User: The target is the protein GrpE from Albidiferax ferrireducens, and the starting design is a 94-residue minibinder.

Target: MSETNPNQTKPPATGYQSTEEMVAAQGAYESDALSRAQADLAELQAKSAELADQYLRAKAEADNARRRAEDEISKARKFAVEAFAESLLPVADSLEAGLIIKDATIDHLREGTQATLRQLLAALERNKVIPINPQPGTTKFDPHQHQAISVVPSEFDANIVVTVLQKGYAIADRVLRPALVTVAAPK

Starting binder: DLVERLERYSDEDLERILAFLQNPRTGGRAWLLAQRAEARRRAREAARAGDPEEARVHRREARSYSELLRSMRRTFRPPRALVELIESILRARA

The two are predicted to dock like this:
Amino acid sequence: MSETNPNQTKPPATGYQSTEEMVAAQGAYESDALSRAQADLAELQAKSAELADQYLRAKAEADNARRRAEDEISKARKFAVEAFAESLLPVADSLEAGLIIKDATIDHLREGTQATLRQLLAALERNKVIPINPQPGTTKFDPHQHQAISVVPSEFDANIVVTVLQKGYAIADRVLRPALVTVAAPK
Amino acid sequence: DLVERLERYSDEDLERILAFLQNPRTGGRAWLLAQRAEARRRAREAARAGDPEEARVHRREARSYSELLRSMRRTFRPPRALVELIESILRARA
């Protein structure tokens, strides 16, 4: 598109800029602005592509880290089962030794059973298995750790544990089985 | 301790406990559902009678039964020694 040329020609009558010089200066200014805008666009496009590539690399690294963690978890599970089984072997040995004794009194069998139970509970505790055994009369029923099988009359306030019928167990923070309880009826 | 606690229960309570232990999906759940429904009914009656304090007591009771019912979603293995103990207590009372 040709610039307008309402301005006059070669001999300026007064010494001021000709119309042709003003039009040329405007065209040069506009061309520089377009070139800078095109350069800025190209730079932003390059940065955008680089950020996209960085995202894909970071995602791939995260996926690799996740897969490595999954492999380590699988190995830890196998090792944990073996270690737990080894911790139980002395308990099995104690039970077998108790059965070999033919002439033990009932009191001796109870003592041996109690000792073996302590060994078992110690093995469970070493493996982070802790009993859930709420205190009757003081502990409030907690549906995450307790399973109520009846509501019974008692001197305790409503929803207080009255009787622990069977202890529960948790491993770390996970409930393996809840304690079976009765709870105090509303008054 | 457990024996002493169990011996303090009525025959009705022991029989309800025994039914639940032997059939955990039906024995105790139906009873708790009925108790919750009754508490909700009493709350509505108290509200209609213009006694909001009593209505709140019954609604709290119904919420407690709902918590107990939620806990019954877990499976468990019946503890045979406990069943036998309860049965022996009931036989001694017969």

Where does the binder sit?

Advisor: On a patch of strands and neighbouring loops. Every structure and binding outcome here is predicted by computation, not measured. The target residues involved are all numbered above 130, so lower numbers belong to the binder.

Binder Y9 lies against V152 and V162 and hydrogen-bonds to T163 and T182. I17 and F20 cover I149, W31 meets V151, L68 rests on F141, A148 and V183, and L2 and L82 flank L165. Each mutant is compared with its parent, the best design up to that point.

User: How would Y9->S, R16->Y, R74->L and P79->L change engagement with the target?

Advisor: They greatly weaken predicted engagement. In the parent, Y9 and R16 supply hydrogen bonds, R74 touches P178 and P79 touches Q166. The mutant cannot be placed reliably on the target, and no single mutation can take the blame.

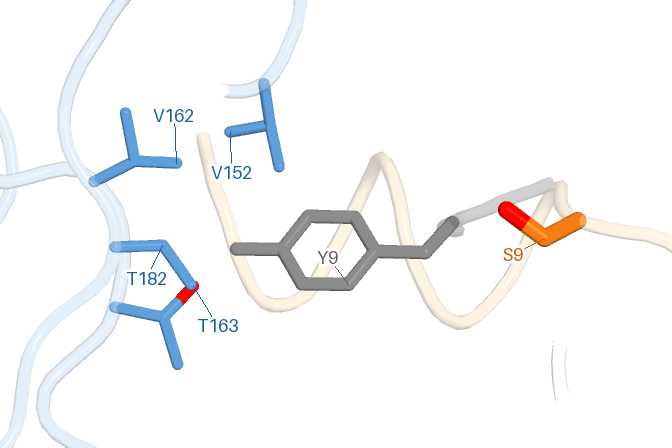
Y9->S overlaid on the parent's pose, with the old side chain gray, the new one orange, and target V152, V162, T163 and T182 blue. Only one of the repeated predictions is pictured each time, with dashes for its possible hydrogen bonds; the text counts only contacts that most of the models share.

User: What is the expected outcome of R16->F alone?

Advisor: Binding is likely much impaired, with no dependable pose. R16, in helix 2, hydrogen-bonds to S150 and the backbone of V151. A phenyl ring cannot do that, which suggests this parent relies on those polar links.

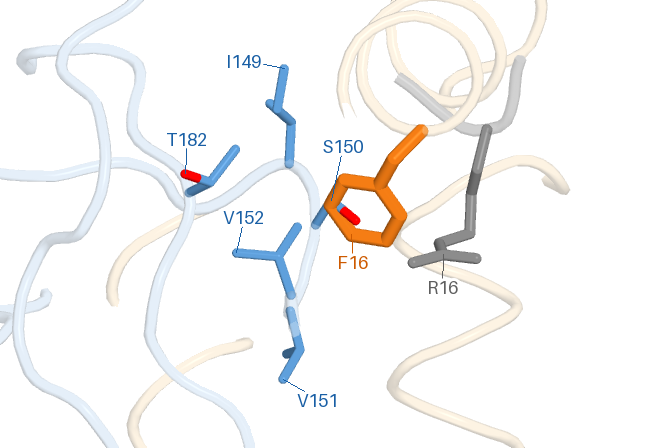
R16->F overlaid on the parent's pose, near target S150, V151 and V152.

User: Is S71->G likely to strengthen binding?

Advisor: Yes, likely, and this mutant becomes the parent. Loop residue S71 lies against Q147 and hydrogen-bonds to the A148 backbone, whereas glycine only grazes the area. However, binder R73 gains hydrogen bonds to the backbones of P143 and H144, and Y65 reaches P186. Glycine's flexibility may let the loop settle more favorably.

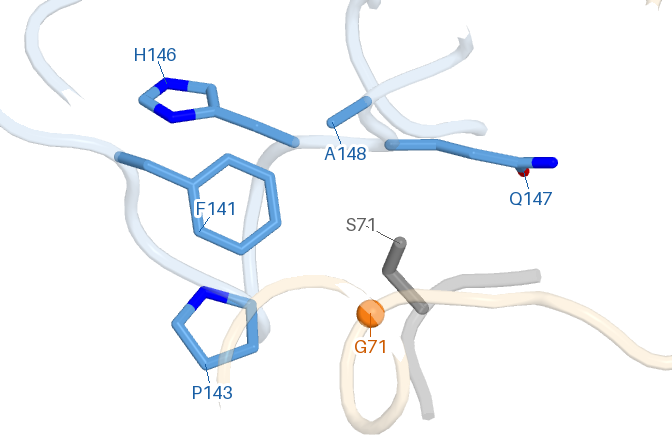
S71->G beside target P143, H146, Q147 and A148.

User: Explain briefly how L68->Q changes binding.

Advisor: It sharply erodes predicted binding. L68, in helix 4, sits against F141, A148, N159 and V183. Glutamine instead hydrogen-bonds to the backbones of P143 and H146, and the binder shifts. W31 gains F141 and A148, but E61, S64 and Y65 lose their contacts with P186, N159 and V151 respectively. In this parent, the gains apparently do not repay the losses.

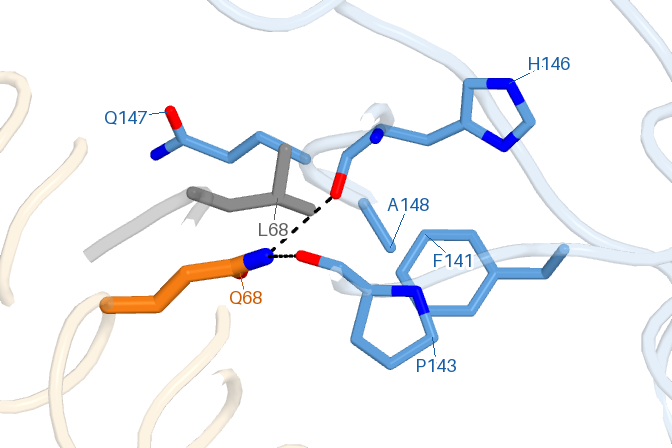
L68->Q with the parent overlaid on the new pose, near target F141, P143, H146 and A148.

User: Can a mutant with L2->Y, F20->A, L21->Y and E61->S out-bind the parent?

Advisor: No, it is predicted to tie, so the parent stays. Position 2 moves from L165 to T163, A20 and Y21 still touch I149, Y21 adds L180, and S61 keeps P186. The ring of F20 seems dispensable, at least in this company.

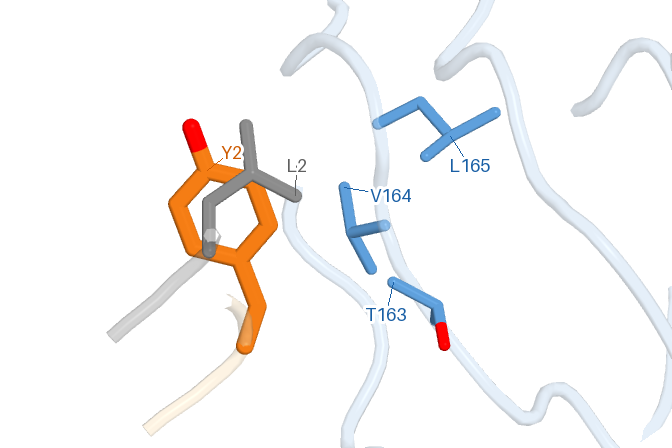
L2->Y beside target T163, V164 and L165.

User: Does W31->L hurt binding?

Advisor: Yes, it is predicted to hurt badly. W31 extends from helix 3 to V151, while leucine holds no lasting contact. Hydrophobic character alone seems insufficient, and the reach of the large indole probably matters.

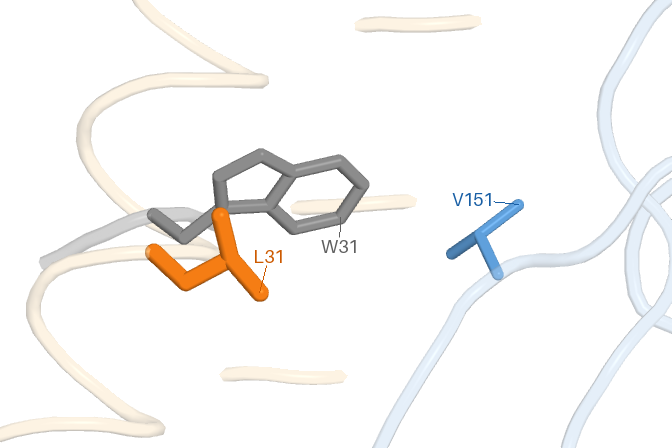
W31->L beside target V151.

User: How would Y9->S on its own change engagement?

Advisor: It greatly weakens modelled engagement. From its loop, Y9 lays its ring against V152 and T182 and hydrogen-bonds to T163 and T182. Serine also carries a hydroxyl but makes no stable contact, presumably because it is too short.

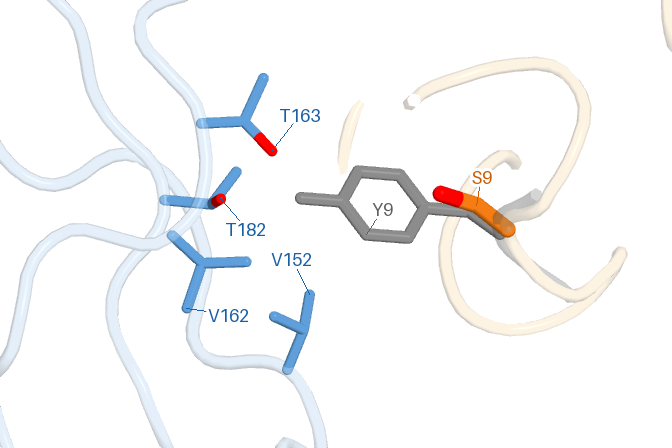
Y9->S beside target V152, V162, T163 and T182.

User: Report the expected outcome of Y9->L, E61->R, E67->V and G71->T.

Advisor: Likely much impaired relative to the parent. L9 keeps V152 but loses the threonine hydrogen bonds. R61 still meets P186, V67 rests on F141, and T71 on F141 and P143. The added packing does not compensate, and losing tyrosine is a plausible, though not isolated, cause.

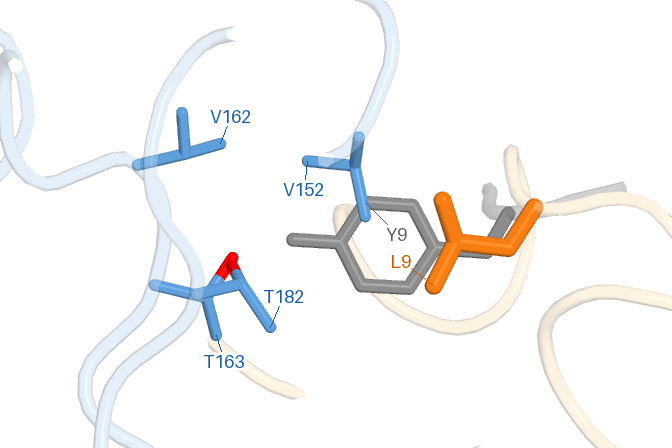
Y9->L beside target V152, V162, T163 and T182.

User: Are W31->V, S64->H, L68->Y and F76->S likely to strengthen binding?

Advisor: No, they are predicted to weaken it. Y68 keeps the hydrophobic patch and hydrogen-bonds to N159, which H64 also touches. But V31 loses V151, and S76 trades packing on L180 for a hydrogen bond to R177. Removing the aromatic rings at 31 and 76 may outweigh the gains.

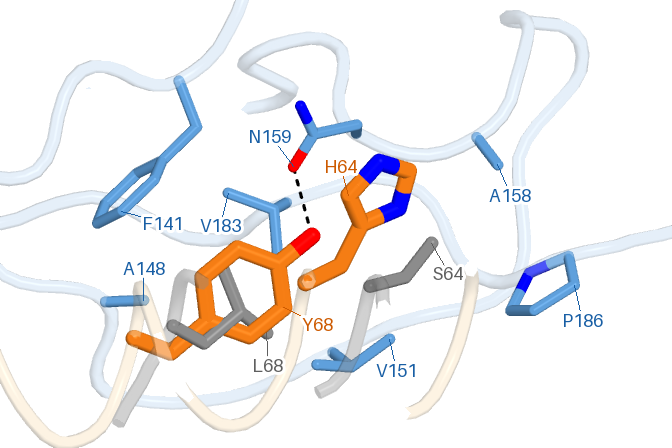
L68->Y and S64->H near target F141, A148, V151, N159 and V183.

User: How do F20->G, E61->D, L68->Q and F76->Y change binding?

Advisor: They boost predicted binding, and all four join G71 in the new parent. The binder shifts, and Q68 hydrogen-bonds to the backbones of P143, H146 and A148. W31 gains F141, I17 gains L165, and Y76 stays on L180. G20 only brushes I149, while D61 meets P143 despite lying near the similarly charged D142.

Since L68->Q alone does poorly, its value evidently depends on its companions. Removing the F20 ring may give the shifted binder room to settle, but this mutant does not isolate that effect.

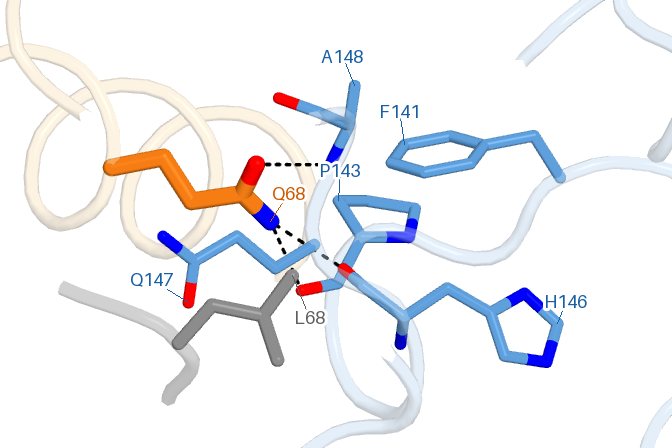
L68->Q with the previous parent overlaid on the new pose, near target P143, H146, Q147 and A148.

User: Can a mutant with R5->E, G20->F, V57->E and R74->G out-bind this parent?

Advisor: No, it is predicted to fall far short. E5 hydrogen-bonds to T163 but gives up P136, and positions 57 and 74 have no lasting contact before or after. F20 covers Q147, I149 and L180, yet L21 loses I149, I17 loses L165, and W31 loses its hydrogen bond to N159. Bulk at 20 may disturb the fit, although the charge changes could also contribute.

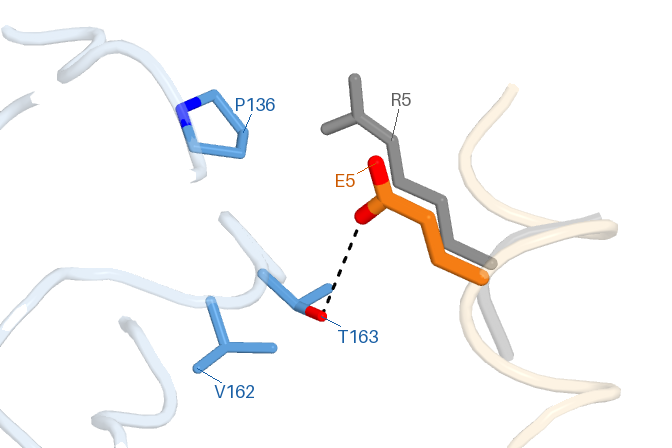
R5->E beside target P136, V162 and T163.

User: Does R73->M hurt binding?

Advisor: No, predicted binding is essentially unchanged, and the parent stays. Loop residue R73 rests on P178 in this pose, and methionine lets go, so that contact seems to contribute little.

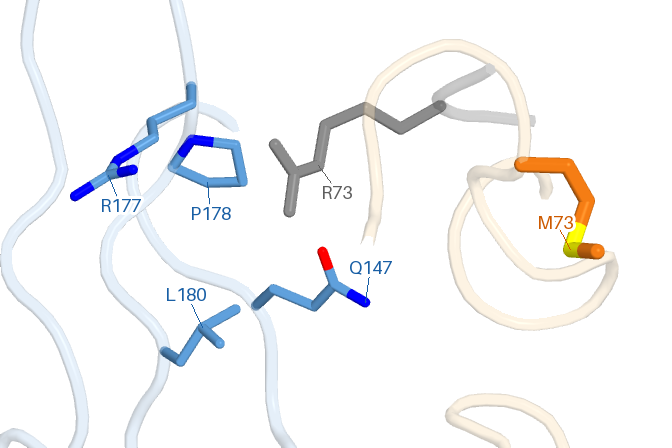
R73->M near target Q147, R177, P178 and L180.

User: How would R5->K, Y9->R, I17->L and L32->I change engagement?

Advisor: They weaken computed engagement. R9 lacks tyrosine's hydrogen bonds to T163 and T182, K5 only skims P136, and L17 sits loosely where isoleucine fits against L165 and T182. I32 loses a faint contact with A148. Even the conservative swaps come with looser packing, though their individual effects are unresolved.

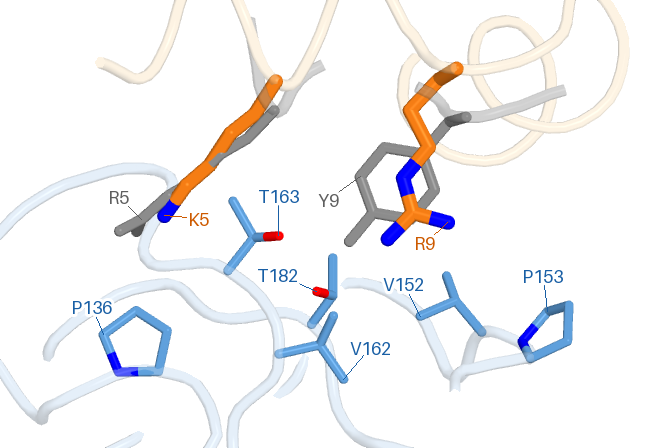
Y9->R and R5->K near target P136, V152, T163 and T182.

User: What outcome is expected for A81->W?

Advisor: Likely comparable to the parent, so it is not kept. A81, in helix 5, has no stable target contact, and tryptophan merely brushes L165 and Q166. Extra bulk at this edge appears to add little.

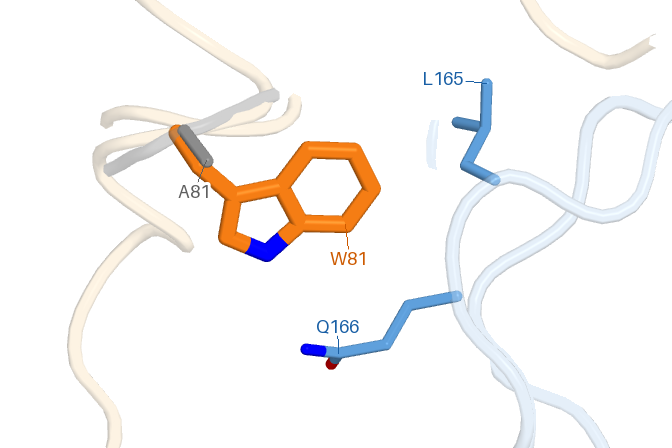
A81->W beside target L165 and Q166.

User: Is Q68->Y likely to strengthen binding?

Advisor: No, it is expected to weaken it. Tyrosine keeps the Q147 contact but loses the hydrogen bonds to the P143, H146 and A148 backbones. An amide can both donate and accept hydrogen bonds, which probably suits this stretch of exposed backbone better than a bulky ring.

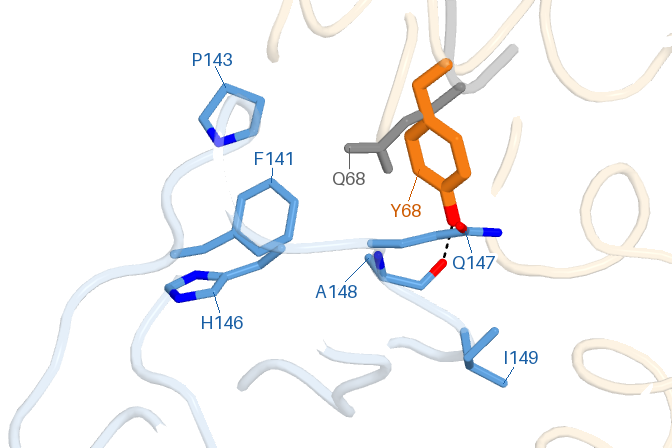
Q68->Y beside target P143, H146, Q147 and A148.

User: Explain briefly how D13->E changes binding.

Advisor: It leaves predicted binding as is, and the parent stays. Both acids lie against P153 from helix 2, so the extra methylene seems immaterial.

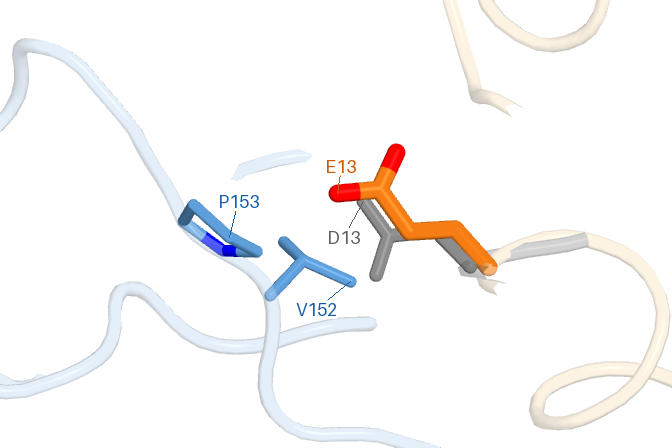
D13->E beside target V152 and P153.

User: Can a mutant with G20->F, R25->E, Q68->N and S88->R out-bind the parent?

Advisor: No, it falls short in the prediction. N68 preserves the backbone hydrogen bonds and adds bonding to Q147, while positions 25 and 88 stay off the interface. F20 covers I149 and L180, and once again I17 loses L165 and W31's contact with N159 suffers. The recurrence points toward the ring at 20 without proving it responsible.

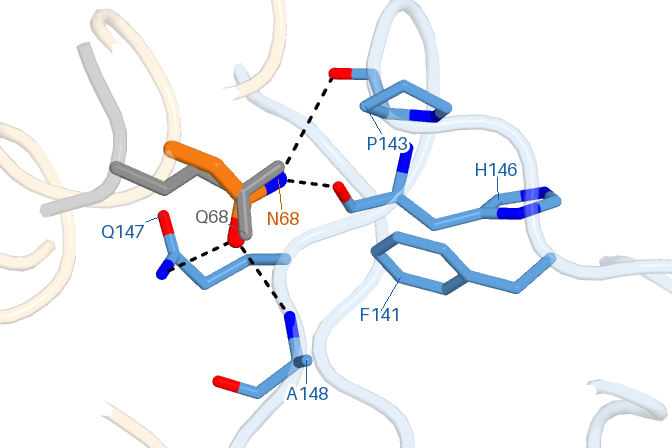
Q68->N beside target P143, H146, Q147 and A148.

User: Do Y9->F, G28->R, R42->Q and D61->P hurt binding?

Advisor: Yes, they are predicted to hurt greatly. F9 keeps ring packing on V152 and T163, but without a hydroxyl it loses the threonine hydrogen bonds. W31 also loses N159, and R60 loses H144. R28 gains a hydrogen bond to the A148 backbone, and Q42 and P61 remove like-charge pairings with K140 and D142, yet these do not compensate. The missing hydroxyl is a reasonable suspect, as is a proline within helix 4.

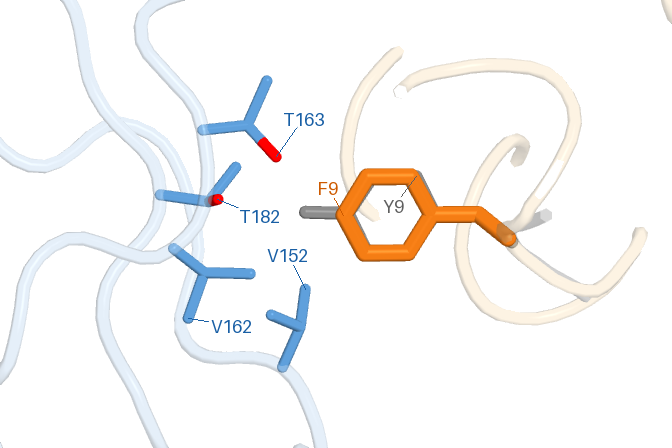
Y9->F beside target V152, V162, T163 and T182.

User: Which design is best overall?

Advisor: The one carrying F20->G, E61->D, L68->Q, S71->G and F76->Y. It is predicted to bind far better than the start, with a confidently modelled interface.

Final binder: DLVERLERYSDEDLERILAGLQNPRTGGRAWLLAQRAEARRRAREAARAGDPEEARVHRRDARSYSEQLRGMRRTYRPPRALVELIESILRARA

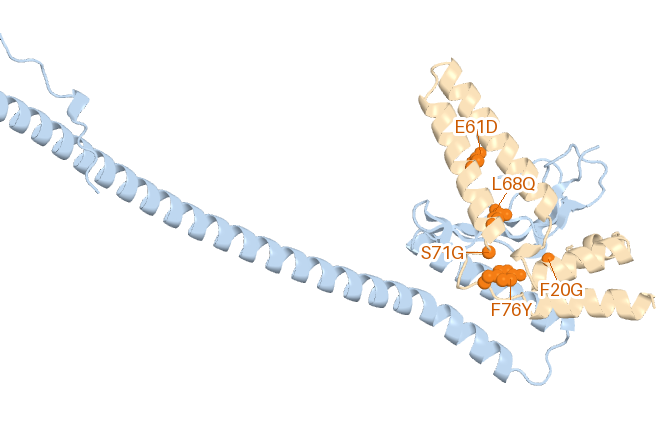
The final complex, with the target pale blue, the binder pale orange, and side chains that differ from the start as orange spheres.

User: What does this target want from a binder?

Advisor: The predictions favor side chains that combine packing with hydrogen bonding. Tyrosine at binder position 9 covers V152 and bonds to T163 and T182. Tryptophan at 31 spans F141, A148, V151 and V183 and bonds to N159. Glutamine at 68 engages the backbones of P143, H146 and A148, but is favored only alongside the changes at 20, 61 and 76. Glycine is preferred to serine at 71. Around these, I17, L21, Y76, P79 and L82 cover the largely hydrophobic surface of I149, L165, L180 and T182.

The predictions disfavor replacing Y9, shrinking W31, putting tyrosine at 68 and, in the starting pose, swapping R16 for phenylalanine. Restoring phenylalanine at 20 in the shifted pose also looks unfavorable, though that evidence comes only from combined mutations. Positions 13, 73 and 81 tolerate the substitutions tried, with no predicted gain.